User: What surface of the target does this binder cover?

Model: The target is an autoinducer binding domain-containing protein from Pseudomonas. The 64-residue minibinder lies across a largely nonpolar helical face, reaching a helix near the start of the chain and a neighboring loop. All structures and binding outcomes here are computed predictions, with no affinity measurements behind them.

User: Here is the target: MKCRTIEHWQRLSDLPAMLDALPDITNELGFRFHDFSFCSPGHHVESGNLPAGAPALIHAALELSAPHQQGSELPLFWTPEIFAATPDMWARAQAMGLTHGWVQPLHDGTARSSLALLRPDASVSAAELYEKAAIVIWVGKQLHRAAAQAGHGGSSV

And the starting binder: MSDKIFREMIEALISMAKKAMKYKSPEEREKVLKAIEKYEKNKDGPRGEHEEIERILLDFLIDD

Structure prediction before any mutation:
């Protein structure tokens, strides 16, 4: 399969096209699964290639994190510590192949989103984090902007 | 990676850093504020200078 690059992806201008290309971006970043979630008054987007039921685990992880409940945009690393009080949720995540990765949130007034990138087999080292964090944050921001624009103009479709 | 995308990545880090400043020490805030100021004054500057600024932003945003 022809690999799509960040350079190609950035030329896409609308949310559906960006989401269609997101699996290729996910794989180029070294992850197997992705989930993008956007929420604003009257407008919701959920898109990804996660197994059934898995998006609820992503949202639960953000709800269980005290900094992220308070609006932190720092990366949430996908580790068992997220579910220390609810180990059955971690067991379910692992059974789905959701063992390593990260969730990148963004808060923008009354709108919020998250981009989850997950994989079954390799932890995210500090070196990988420094290599990829800016790209992941930027991708999440482009998706957030496109989702917000689609909601603003989506009533006219 | 194009220079346009790289600058947009830096600006995304800056936006996030501004929101995170309230959780950081005055010394950490001063260092990142100087990096932001340097970037804003020289947006068309050499990529190597912007890579240094990127590292400062990442150090600020990523806990040890």
């Amino acid at each position: 399969m022809k690999c799509r690059t960040i350079e190609h992806w950035q030329r896409l201008s609308d949310l559906p096209a960006m989401l269609d290309a997101l699996p290729d971006i996910t794989n180029e970043l070294g992850f197997r699964f992705h989930d993008f979630s956007f929420c604003s008054p009257g407008h919701h987007v959920e898109s990804g290639n996660l197994p059934a039921g898995a998006p609820a685990l992503i949202h639960a992880a953000l709800e269980l994190s005290a900094p992220h409940q308070q609006g932190s945009e720092l990366p949430l690393f996908w580790t068992p510590e997220i579910f220390a009080a609810t180990p059955d949720m971690w067991a379910r995540a692992q059974a789905m192949g959701l063992t390593h990765g990260w969730v990148q949130p963004l808060h923008d007034g009354t709108a919020r989103s998250s981009l989850a990138l997950l994989r079954p087999d390799a932890s995210v080292s500090a070196a990988e984090l420094y290599e990829k964090a800016a790209i992941v944050i930027w991708v999440g921001k482009q998706l957030h902007r496109a989702a917000a624009q689609a909601g603003h103009g989506g009533s006219s479709v | 990676m194009s220079d346009k995308i790289f600058r947009e990545m830096i600006e995304a880090l800056i936006s996030m850093a501004k929101k995170a400043m309230k959780y950081k020490s005055p010394e950490e805030r001063e260092k990142v504020l100087k990096a932001i100021e340097k970037y804003e004054k020289n947006k068309d500057g050499p990529r190597g200078e912007h890579e240094e600024i990127e590292r400062i932003l990442l150090d600020f945003l990523i806990d040890d």

How do they meet?

Model: The binder's first helix runs from target I6, E7 and Q10 past W138, A134 and I137 to E73. Its third helix covers target L129, Y130 and L74.

User: What happens with I5→N + R55→I in the binder?

Model: The pair is predicted to weaken binding greatly. In the starting design, I5 nestles against target I6, E7, Q10 and W138, while R55 rests on Y130. Afterward, no reliable complex emerges. Polar asparagine may suit I5's partly greasy site poorly, though either substitution could be responsible.

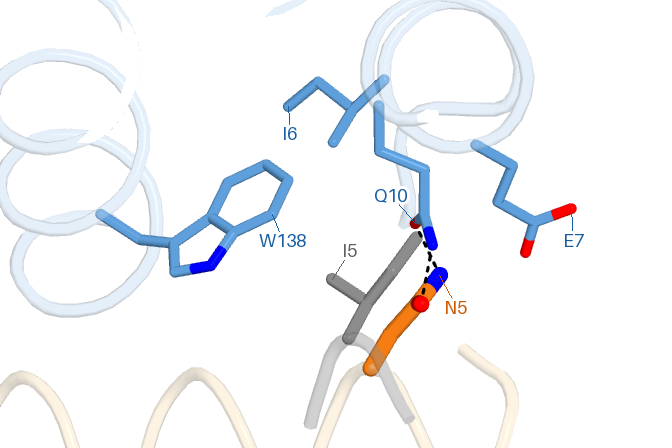
Binder I5→N beside target I6, E7, Q10 and W138, with the old side chain gray, the new one orange and target residues blue. Here and below, any dashes link polar atoms that lie close in one sampled model; a bond that most other predictions lack is treated as absent in the text.

User: And K4→S + I5→L?

Model: This design is expected to help, and becomes the running best. K4 only grazes target Q10, whereas S4 hydrogen-bonds to it. L5 keeps isoleucine's partners. Binder E8 also gains a hydrogen bond to Q10, and A12 settles against target W138. The helix probably seats better, but the credit is shared.

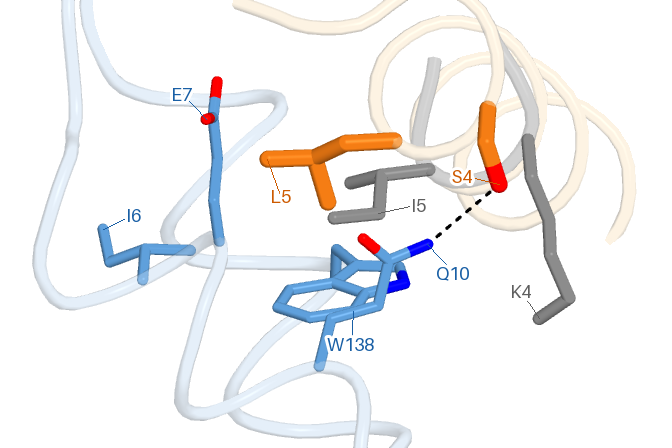
Binder K4→S + I5→L near target I6, E7, Q10 and W138.

User: What about S4→A + E8→A + E11→D?

Model: These are predicted to be very harmful. The alanines cannot make the hydrogen bonds from S4 to target Q10 or from E8 to Q10 and W138, which likely explains much of the loss. Binder position 11 has no lasting contact either way, while I62 trades target Y130 for F77.

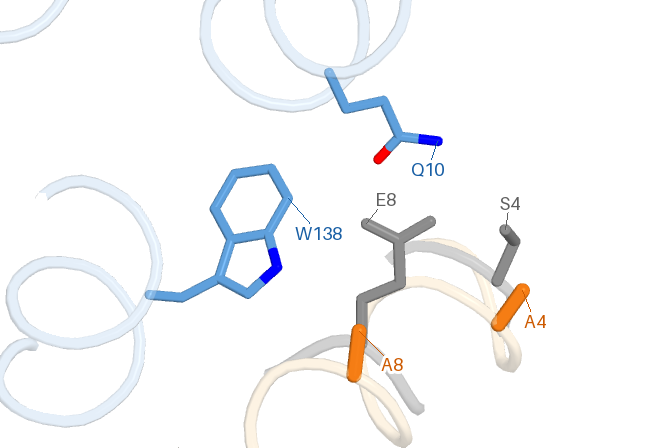
Binder S4→A + E8→A with target Q10 and W138.

User: How does E54→N + D59→E fare?

Model: It is expected to hurt. Binder D59 hydrogen-bonds to target Y130, but the longer glutamate merely leans on it, and binder D63 takes up a bond instead. Position 54 skims target A134 in both designs. Aspartate's shorter reach may fit better, although it is not tested separately.

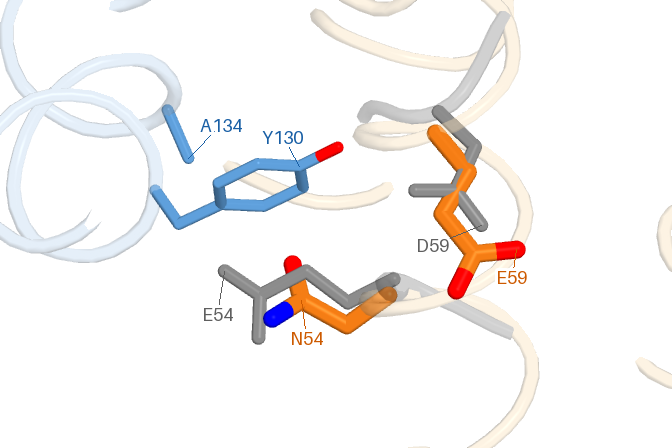
Binder E54→N + D59→E near target Y130 and A134.

User: What does E8→W do alone?

Model: Binding is predicted to weaken sharply. E8 both touches and hydrogen-bonds to target Q10 and W138; with tryptophan, the binder finds no dependable placement. The bulky ring lacks glutamate's hydrogen-bond acceptors and may also crowd the site.

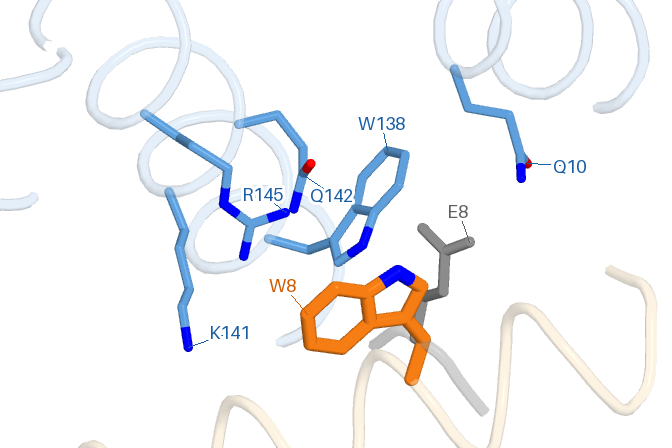
Binder E8→W amid target Q10, W138, K141, Q142 and R145.

User: And Y23→E + L58→I?

Model: The pair is predicted to be harmless but no improvement, so the running best stands. Binder Y23 brushes target Q70 and S72, while E23 hydrogen-bonds to S72 and touches L74. I58 keeps target Y130 and adds A133. Target L74 gains binder K24 but loses L61. The extra contacts bring no clear net benefit.

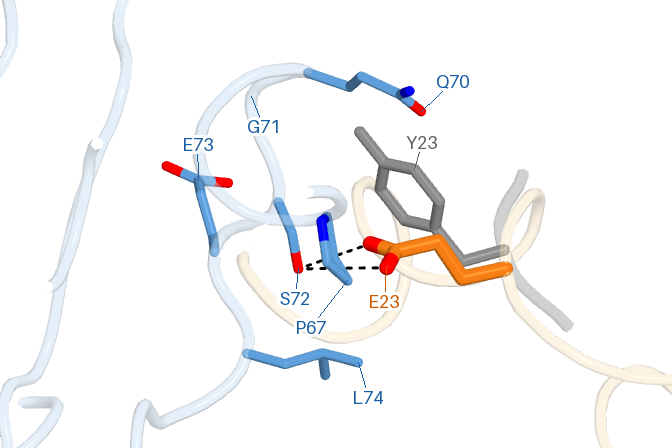
Binder Y23→E beside target P67, Q70, G71, S72, E73 and L74.

User: What about L5→E + L13→I + D63→P?

Model: This is expected to hurt badly, leaving no trustworthy bound arrangement. Binder L5 had been lying against target I6 and W138, L13 against A134, and D63 was free. Burying a charge at position 5, near target E7, is a plausible cause, but the other substitutions may contribute.

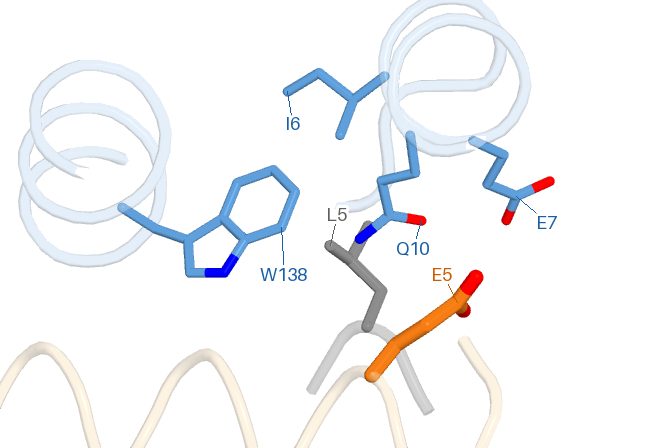
Binder L5→E with target I6, E7, Q10 and W138.

User: What comes of A20→S?

Model: It is predicted to strengthen binding, and joins the running best. Both side chains make only glancing contact with target L74, so the local contacts don't explain the gain. Elsewhere, binder K24 comes to rest on L74 and L5 loses target I6, suggesting a small shift in seating.

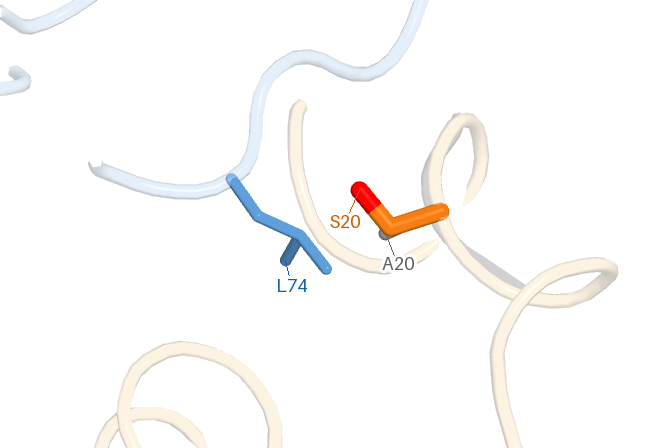
Binder A20→S next to target L74.

User: And M9→Y + L13→Y + L58→M?

Model: The prediction is that these are severely harmful. Binder M9 sits against target A134, I135 and W138, L13 against A134 and I137, and L58 against Y130. The new design has no convincing docked form. The tyrosines may be too large for the close fit around A134, though neither is isolated.

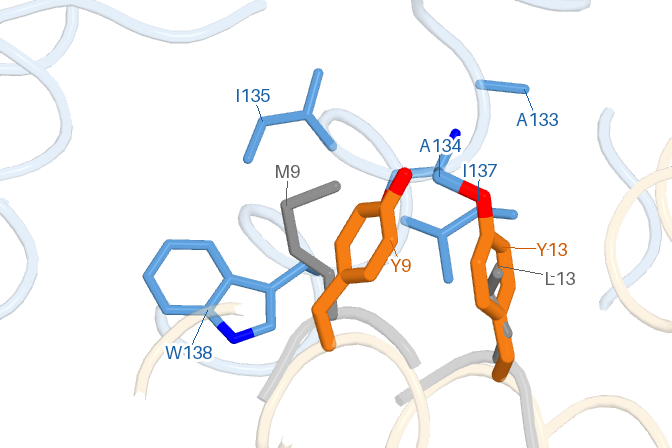
Binder M9→Y + L13→Y facing target A133, A134, I135, I137 and W138.

User: How about M16→L + Y23→F?

Model: Together they are predicted to be helpful, and both carry forward. L16 retains methionine's contacts with target E73 and I137. In the previous running best, Y23 touches target S72 and hydrogen-bonds to its backbone; F23 gives up that bond but spreads across Q70, G71 and S72. Broader ring contact could be the benefit, as could leucine's lower flexibility.

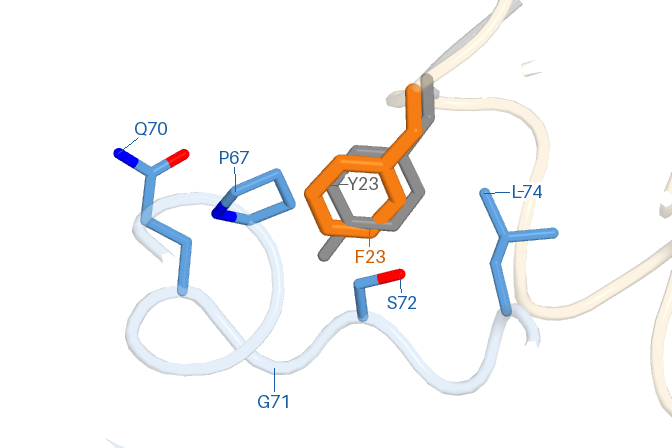
Binder Y23→F along target P67, Q70, G71, S72 and L74.

User: What does K24→E do?

Model: That charge reversal is expected to hurt. Binder K24 lies against target L74, presumably through its long hydrocarbon stem, while glutamate makes no sustained contact. Binder F23 also loses target Q70, and a new contact between binder M1 and target C3 evidently fails to compensate.

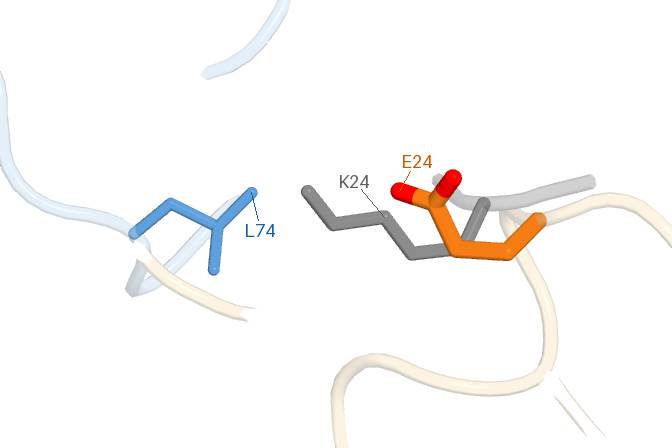
Binder K24→E beside target L74.

User: And L5→H + L16→W?

Model: They are predicted to weaken binding drastically. Binder L5 fits the patch around target W138, and L16 meets E73 and I137, but their replacements yield no credible complex. Histidine may be too polar, tryptophan too large, or both.

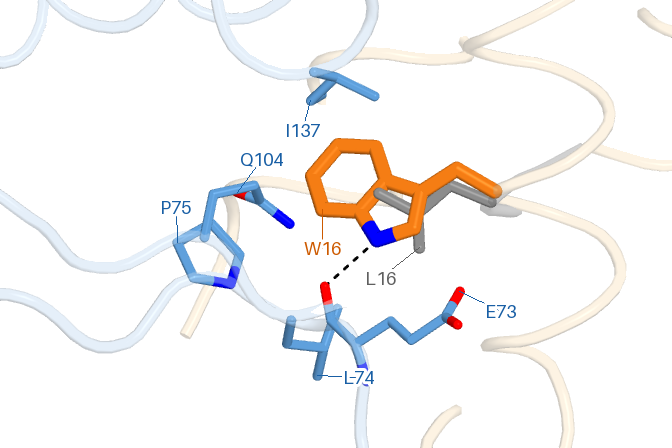
Binder L16→W among target E73, L74, P75, Q104 and I137.

User: What about E8→D + F23→M?

Model: This design is predicted to be harmful. The shorter D8 still hydrogen-bonds to target Q10 and touches W138, but loses the hydrogen bond to W138. M23 only flicks past target P67, S72 and L74, where phenylalanine lay along the loop. Either loss could matter.

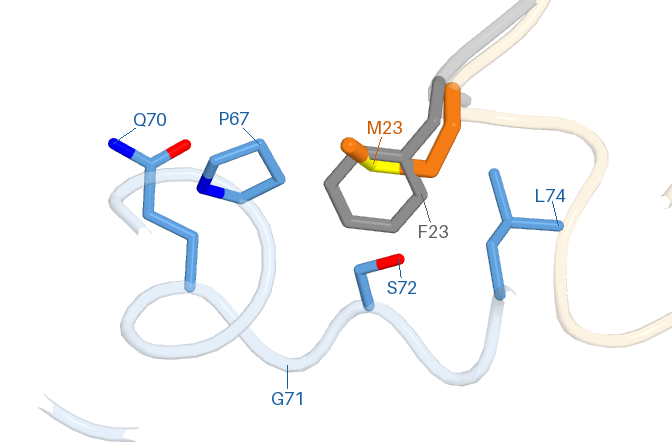
Binder F23→M near target P67, Q70, G71, S72 and L74.

User: Does D63→S change anything?

Model: Predicted binding is essentially unchanged, and the substitution is not kept. Binder D63 has no persistent partner, and serine scarcely reaches target Y130, as expected at the interface's fringe.

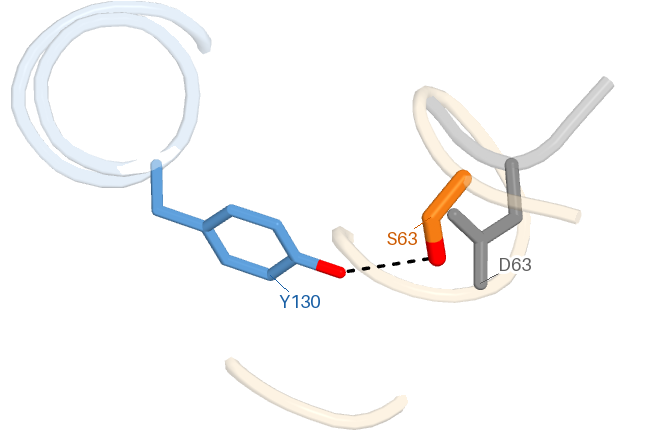
Binder D63→S near target Y130.

User: What happens with L13→A + L16→Y + L61→I?

Model: The combination is expected to hurt a great deal. Binder L13 covers target A134 and I137, whereas alanine hardly reaches I137. Y16 adds target Q104, L106 and a hydrogen bond to the P105 backbone, while I61 moves from L74 to P75 and I137. Binder F23 loses target Q70. A cavity at position 13 or strain from the tyrosine may outweigh the added contacts.

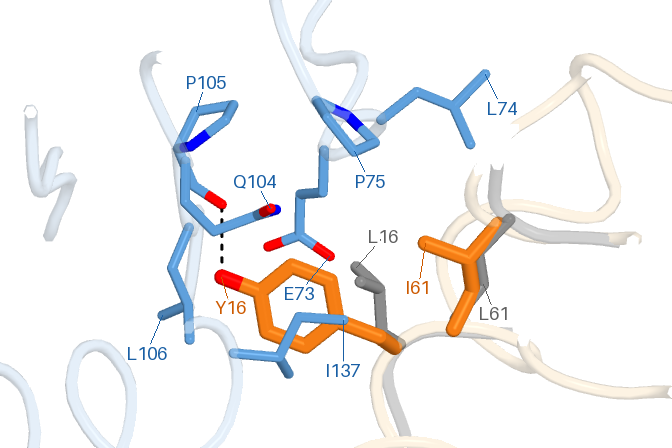
Binder L16→Y + L61→I with target E73, L74, P75, Q104, P105, L106 and I137.

User: And M9→I + L61→I + I62→L?

Model: These are predicted to strengthen binding, giving a new running best. I9 keeps target A134 and W138 but releases I135. I61 again exchanges target L74 for P75 and I137, so that substitution alone is unlikely to explain the previous setback. L62 adds target F77 to L129, Y130 and A133. Binder L58 gains target A134, while F23 loses G71. Better nonpolar fit is a reasonable inference, with no single substitution credited.

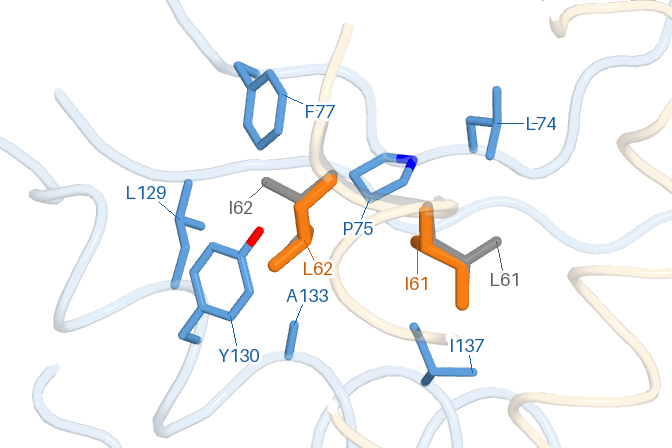
Binder L61→I + I62→L against target L74, P75, F77, L129, Y130, A133 and I137.

User: Which design is best overall?

Model: That last one, predicted to bind far better than the start, with a confidently modelled interface. It carries K4→S + I5→L + M9→I + M16→L + A20→S + Y23→F + L61→I + I62→L.

Its sequence is: MSDSLFREIIEALISLAKKSMKFKSPEEREKVLKAIEKYEKNKDGPRGEHEEIERILLDFILDD

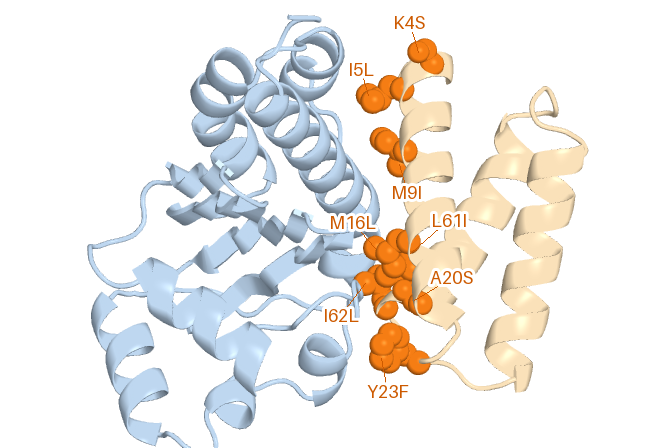
The whole final complex, with the target pale blue, the binder pale orange and side chains that differ from the start as orange spheres.

User: So what does this target want from a binder?

Model: The predictions favor medium-sized aliphatic side chains at binder positions 5, 9, 13 and 16, covering target I6, W138, A134 and I137. The same kind suits positions 58, 61 and 62, against target Y130, P75 and F77.

Around that core, they favor polar groups with the right reach: binder S4 and E8 for target Q10, E8 also for W138, and D59 for Y130. Binder K19 pairs with target E73, though it is never varied. Along the target's Q70–L74 loop, the best design uses binder S20, F23 and K24.

Designs fare worse in the predictions with polar residues at binder position 5, large aromatics at 9, 13 or 16, or alanine at 13, although those substitutions always come with others. The clearest things to avoid, each tested alone, are tryptophan at position 8 and glutamate at position 24.